# Reading a nanobody's interface with a cyanobacterial histidine kinase

The starting design was a 124-residue nanobody, set against a histidine kinase from Cyanobacteriota (possibly just one domain of it).

Target: MSAEFARTLPPELEEIFTQHQDPDELFSKLIPALGQILDCDRTFLYLRHPQTRWGRVPYCWCKDSSIPQVYDPDWKPEPESLVEEDPMFAAAVRTEPSIFVEDVETASPKVLNRDFEQENFGHRALIHAHLCQEGQLWGILQPCTFDRPRIWVKSDRALISETIQRLTPLAAIWVQQSAPG

Starting nanobody: QVQLQESGGGLEQAGDSLRLSCAASGLTSSKSNSGWFRQAPGKEREFVAYINWLFDFSYYTNSVKGRFTISRDNAKNTVYLQMNSLKPEDTAVYYCARPQPNSSGNPLRATYYWGQGTQVTVSS

Modelled complex:
């Protein structure tokens, strides 16, 4: 049972984790590779300091130029209203499990605020993957699609679970070294 | 009755800079994304720049990246377009845009309230 249920990353992603010591180089290779493997439209990585609540989007991949970037090169304080307006962000801060949204238009209002999502991002489907370590949220990884729902199958969910497990310690180190204050 | 009032258009030479402003009133919410579009003679209106009110994410059409900057002043409910290194291809009527309620956060998919437009003309 243990060998058959052992989960490994696809070789392409495993190679990225083993070949890149610099977190910036690793993230810049990982985010596009993940987006391509998932066959999604956009994948972005939000990184934040759990105590100071400063964050930024240093990595965003779009499959082509018709997809809007959500890149933010600067550290900024998280909006104070974000926890109240975005149930997915609130769940992330509570270090709850990652959220898989197959269709924003039919999702429960307990899971997401449709008006907030539509006004700020416009996703049709998304993964809200929580980079949690020792009770702290260090980031959120968000693959998404526009204009179509997406069934996140078991292999997609396993890929995300394994990826964030490997990614989270690196993200925490990067944030601690890079975030102001 | 949303009202959008552009200002700052004019005649410039290639390489010059120009700053457009758009003041808004009558919005149902003080929290609103903002954009700029333009329409050259004989062409369809095209996206130029957009800023998200909450996160300040900025989007630009490729032909203006690095030359144009969108910004906003929340206290004045005003959005700006700083246009540097102007080219004759930038000649157009520039329209301020504010998304209607429940509109998409994707600037290319949103439905907008529009301003009257301001002419920008760039000679070689």
């Amino acid at each position: 049972m243990s060998a058959e249920f052992a989960r490994t990353l696809p070789p392409e992603l495993e190679e990225i984790f083993t070949q890149h010591q610099d977190p910036d180089e690793l993230f810049s290779k990982l985010i596009p590779a993940l987006g391509q493997i998932l066959d999604c439209d956009r994948t972005f990585l939000y990184l934040r300091h759990p105590q100071t609540r400063w964050g930024r989007v240093p990595y965003c991949w779009c499959k082509d130029s018709s997809i809007p970037q959500v890149y933010d090169p600067d550290w900024k304080p998280e909006p104070e209203s974000l926890v109240e307006e975005d149930p997915m962000f609130a769940a992330a801060v509570r270090t709850e499990p990652s959220i898989f949204v197959e269709d924003v238009e039919t999702a429960s209002p307990k899971v997401l605020n449709r008006d907030f999502e539509q006004e700020n991002f416009g996703h049709r489907a998304l993964i809200h993957a929580h980079l949690c370590q020792e009770g702290q949220l260090w980031g959120i990884l968000q693959p998404c699609t526009f204009d179509r729902p997406r069934i996140w199958v078991k292999s997609d969910r396993a890929l995300i679970s394994e990826t964030i497990q490997r990614l989270t310690p690196l993200a925490a180190i990067w944030v601690q070294q890079s975030a102001p204050g | 009755q949303v009202q959008l009032q552009e200002s700052g258009g004019g005649l410039e030479q290639a390489g010059d800079s120009l700053r457009l402003s758009c003041a808004a009133s009558g919005l149902t919410s003080s929290k609103s994304n903002s954009g700029w579009f333009r329409q050259a003679p004989g062409k369809e209106r095209e996206f130029v720049a957009y800023i998200n009110w909450l996160f300040d994410f900025s989007y630009y059409t490729n032909s203006v990246k690095g030359r144009f900057t969108i910004s906003r002043d929340n206290a004045k409910n005003t959005v700006y377009l700083q246009m540097n290194s102007l080219k004759p291809e930038d000649t157009a009527v520039y329209y301020c845009a504010r998304p209607q309620p429940n509109s998409s956060g994707n600037p290319l998919r949103a439905t907008y309230y529009w301003g009257q437009g301001t002419q920008v003309t760039v000679s070689s």

Numbering runs sequentially along each chain, without an antibody scheme. Every structure here was computed, and every effect on binding was estimated from those models rather than measured.

The binder's CDR2 laid L54, F55 and F57 across a largely hydrophobic target surface that included P79, L82, V70, F116 and F121. Nearby, the binder's N33, N52 and W53 hydrogen-bonded to the target's E119 and N120. CDR3 reached the target's Q118 through G105, P68 through N106 and P107, and D147 through a salt bridge from R109. Each trial made one change to the current lead, initially this design.

## CDR2 and the hydrophobic surface

The first trial, F to L at position 57, came out behind in the prediction. Leucine still touched the target's V57, V70 and F121 but no longer reached D72. The broader, flatter ring probably covered this surface better.

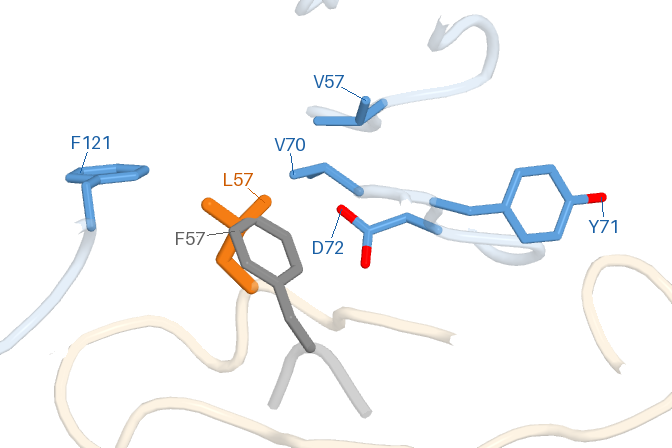
F to L at binder position 57 near the target's V57, V70, D72 and F121, with the old side chain gray, the new one orange and target residues blue. Only one of the repeated predictions is pictured each time, with dashes for its possible hydrogen bonds; only those that persist from model to model count as bonds in the text.

N to L at position 52 also fell behind in the prediction. The asparagine had hydrogen-bonded to the target's N120, which leucine could only lean against, and binder W53 lost its bond to E119. New contacts elsewhere apparently did not make up for leaving a polar group unpartnered.

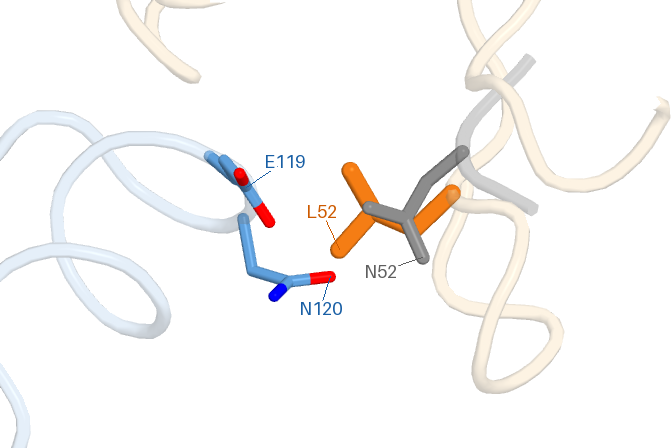
N to L at binder position 52, beside the target's E119 and N120.

With F to Y at position 55, the prediction put the design behind the current lead. Tyrosine kept the target's L82, F116 and F121 and bonded to D86, but lost contact with N120. A hydroxyl is costly to strip of water, which may have outweighed the new bond in such a greasy site.

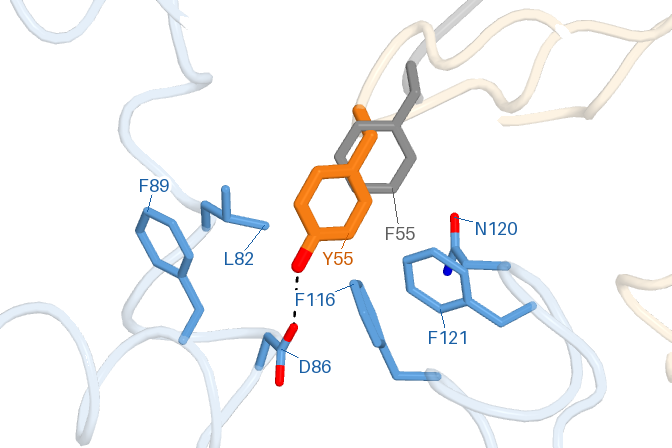
F to Y at binder position 55, among the target's L82, D86, F116, N120 and F121.

L to F at position 54 came out far ahead in the prediction and became the current lead. Leucine had touched the target's P79 and F116, and the ring extended that reach to L82 and E85 on the adjoining helix. Binder L108 also met the target's S66, while W53 lost its bond to E119. Fuller coverage of the hydrophobic surface likely explained the gain.

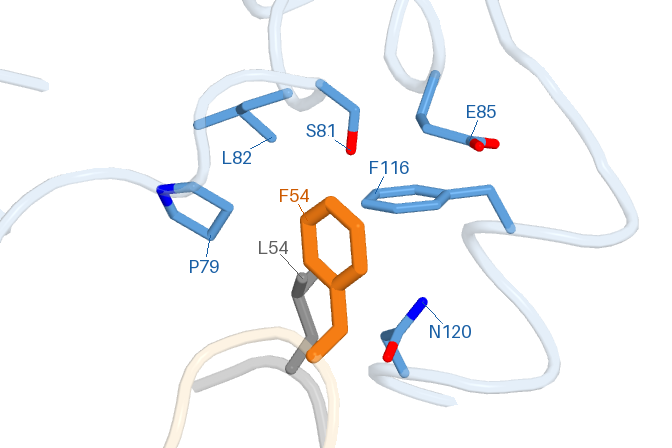
L to F at binder position 54, with the target's P79, L82, E85 and F116.

On that new background, N to Y at position 52 finished behind in the prediction. Like leucine, tyrosine replaced the hydrogen bond to the target's N120 with simple contact. This suggested that the site favored a small, well-placed amide over bulk.

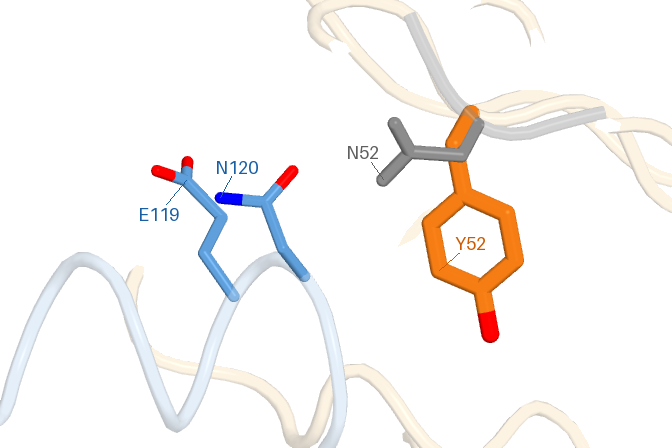
N to Y at binder position 52, next to the target's E119 and N120.

## CDR3 at the target's P68

Changing P to G at position 107 left the design far behind in the prediction. Proline had rested against the target's P68, whereas glycine held no consistent contact. The binder's N106 and L108 also lost touch with the target's P68 and S66, respectively. Proline probably both supplied a nonpolar surface and stiffened the loop for its neighbors.

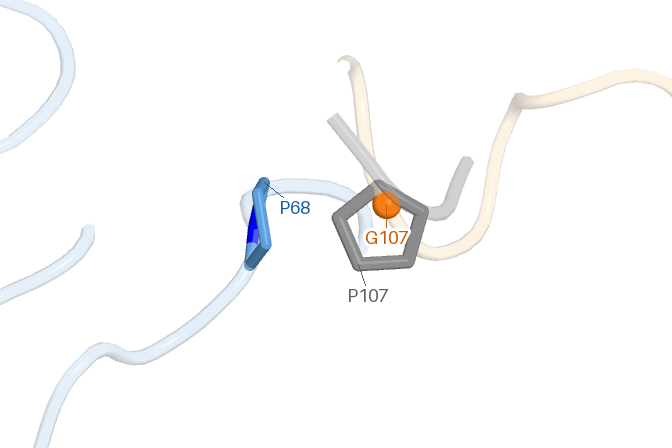
P to G at binder position 107, opposite the target's P68.

## CDR2 around the target's K76 and L82

F to I at position 54 came out far behind in the prediction. Isoleucine reached the target's P79 and F116 but missed L82 and E85, just as the original leucine had. Binder W53 regained its bond to E119, so the ring's reach seemed to matter more than that bond.

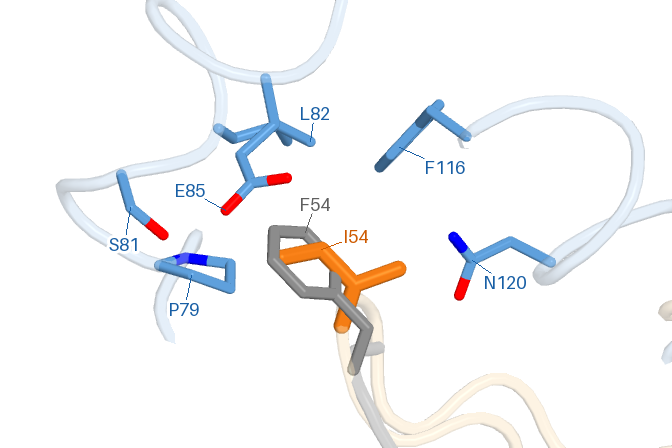
F to I at binder position 54, with the target's P79, L82, E85 and F116.

D to R at position 56 ran about level with the current lead in the prediction and was not kept. Arginine gave up the salt bridge to the target's K76 but retained the backbone hydrogen bond and contact with that residue. Since even a charge reversal was tolerated, the salt bridge probably contributed little.

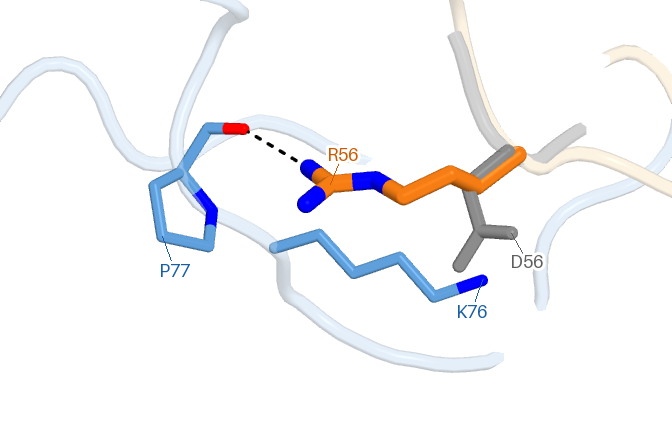
D to R at binder position 56, near the target's K76 and P77.

For F to N at position 55, the prediction placed the design far behind. The ring had nestled among the target's L82, F116, N120 and F121. With asparagine, the complex could not be modelled reliably, so no new contacts could be read. A small polar group presumably could not replace a hydrophobic anchor.

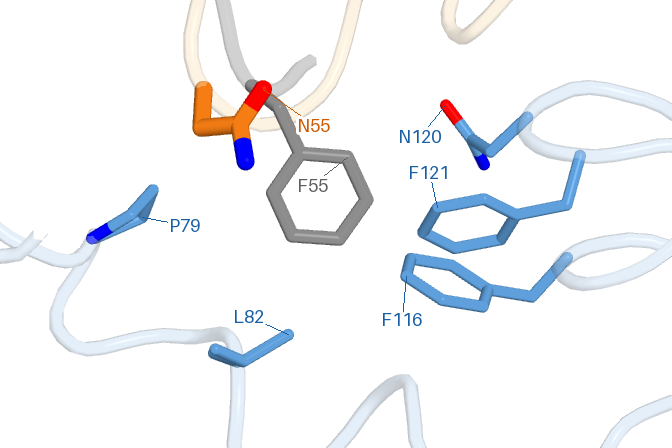
F to N at binder position 55, with the target's L82, F116, N120 and F121.

## CDR3 along the target's Q118 to G122

S to Q at position 104 landed behind in the prediction. Serine had only grazed the target's Q118 and G122, and glutamine brushed Q118 and D147 just as lightly. These faint contacts did not explain the loss.

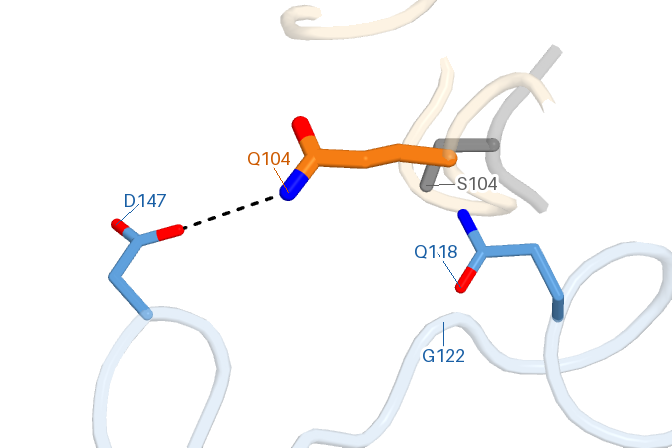
S to Q at binder position 104, near the target's Q118, G122 and D147.

G to S at position 105 fell far behind in the prediction. Glycine had made a backbone-to-backbone hydrogen bond with the target's Q118. Serine instead bonded to the backbone of Q118, F121 and G122, and binder N106 gained a bond to the target's S66. Despite the additions, a side chain here may have crowded a close approach or strained a turn suited to glycine.

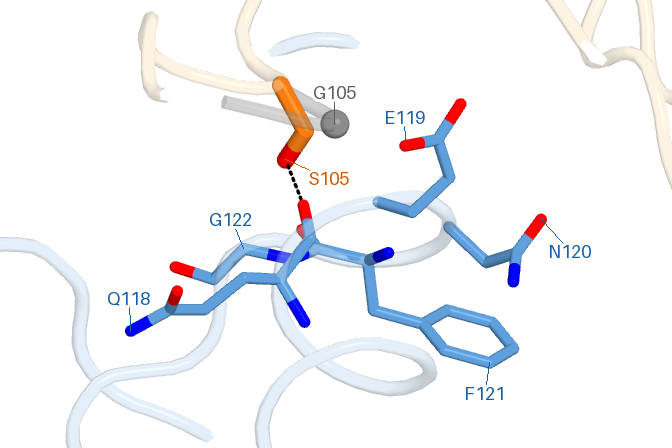
G to S at binder position 105, against the target's Q118, F121 and G122.

## The target's loops facing CDR2 and CDR3

Y to R at position 59 came out far behind in the prediction. Tyrosine had lain against the target's P68 and V70. Arginine traded these for a hydrogen bond to the backbone of Q69, and binder D56 lost its backbone bond to the target's K76. Losing the nonpolar contact and unsettling CDR2 could both have contributed.

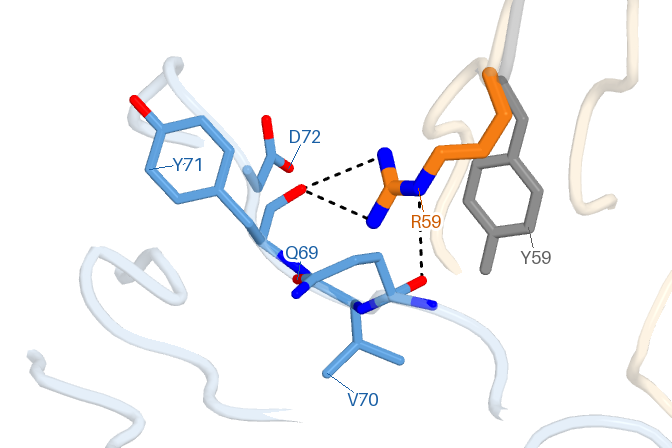
Y to R at binder position 59 near the target's Q69, V70 and Y71, with the old binder laid onto the new pose.

In CDR3, S to L at position 104 trailed the current lead in the prediction. Leucine only skimmed the target's Q118 and lost serine's light touch on G122. The contacts again explained little, though neither larger residue had found a real partner.

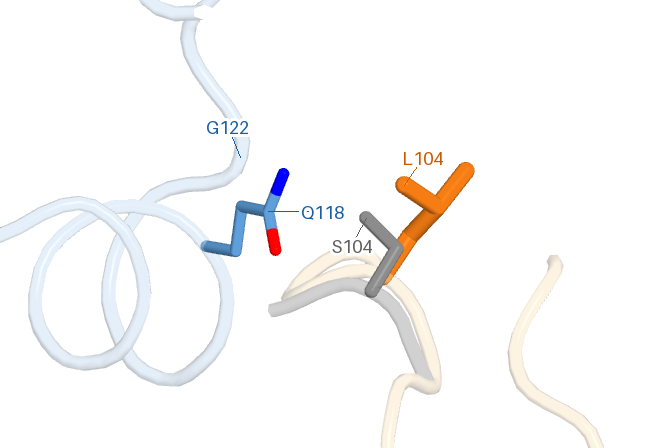
S to L at binder position 104, beside the target's Q118 and G122.

The prediction had Y to Q at position 59 roughly even, so tyrosine stayed. Glutamine preserved contact with the target's P68 and V70 and added a hydrogen bond to R42. Binder Y60 and K65 picked up the target's Q69, while N106 and L108 lost contacts. Set beside arginine, this suggested that covering P68 and V70 mattered more than having a ring.

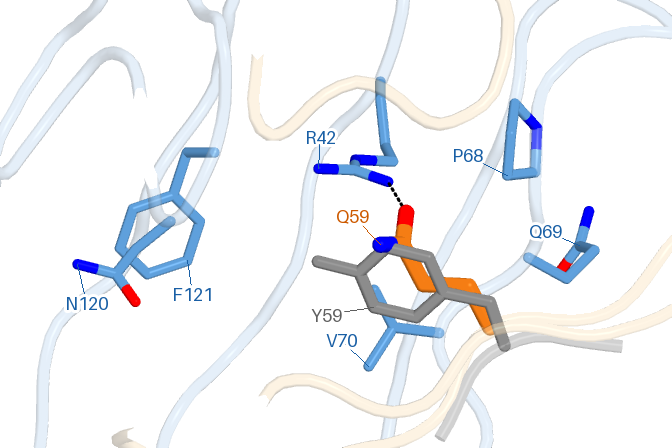
Y to Q at binder position 59, with the target's R42, P68, Q69 and V70.

D to W at position 56 ended up behind in the prediction. Tryptophan still touched the target's K76 but lost both the salt bridge and the backbone hydrogen bond. Because arginine had shed the salt bridge harmlessly, the backbone bond or the added bulk was the likelier cause.

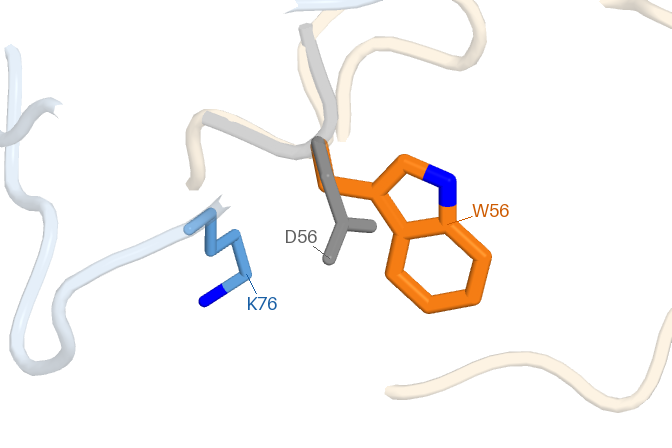
D to W at binder position 56, beside the target's K76.

L to F at position 108 came out ahead in the prediction and became the current lead. Both side chains touched the target's S66, I67 and P68, so no new partner accounted for the gain. The flat ring may simply have fitted this stretch of loop more closely.

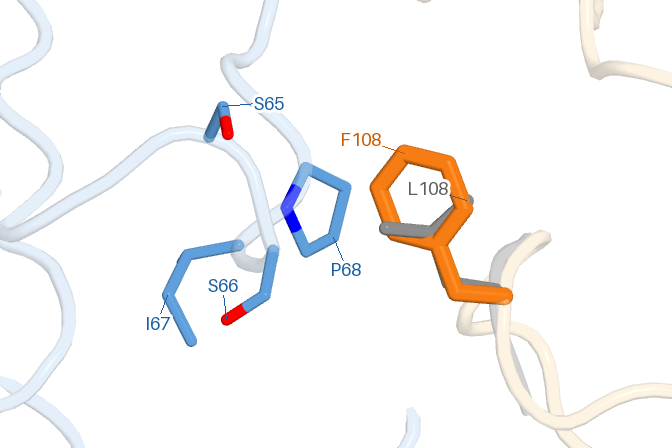
L to F at binder position 108, along the target's S66, I67 and P68.

G to P at position 105 dropped far behind in the prediction. Proline, which has no backbone NH, pressed against the target's Q118, F121 and G122 without glycine's hydrogen bond. Binder N33 also lost its bond to the target's E119, and N106 lost contact with F146. As with serine, the site seemed to leave little room for a side chain.

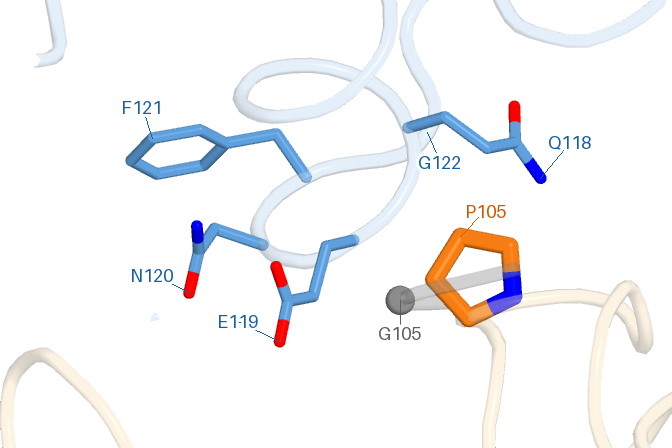
G to P at binder position 105, against the target's Q118, F121 and G122.

## The whole interface

The best design carried L to F at both positions 54 and 108. It came out far ahead of the start in the prediction, with a confidently modelled interface.

Final nanobody: QVQLQESGGGLEQAGDSLRLSCAASGLTSSKSNSGWFRQAPGKEREFVAYINWFFDFSYYTNSVKGRFTISRDNAKNTVYLQMNSLKPEDTAVYYCARPQPNSSGNPFRATYYWGQGTQVTVSS

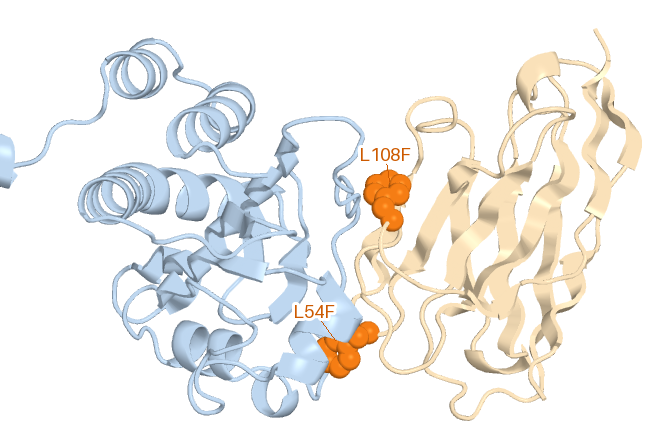
The final complex, with the target pale blue, the binder pale orange and the side chains that differ from the start as orange spheres.

The predictions favored phenylalanine at binder positions 54, 55 and 57, covering the target surface from P79 and L82 across F116 and F121 to V70, and at 108 along S66 to P68. They also favored N52 as a partner for the target's N120, glycine at 105 for the backbone bond to Q118, proline at 107 against P68, and a small serine at 104. Binder position 59 did best with tyrosine or glutamine covering the target's P68 and V70, while 56 accepted either charge with its backbone bond to K76 intact. The binder's N33 and R109 held the target's E119 and D147 but were never varied.

The changes to avoid, by these predictions, were aliphatic replacements for the rings, polar groups at 55, bulk at 52 or 104, tryptophan at 56, arginine at 59, and giving up the glycine at 105 or the proline at 107. Extra hydrogen bonds alone did not improve predicted binding, and both gains came from placing a ring where a leucine already touched the target.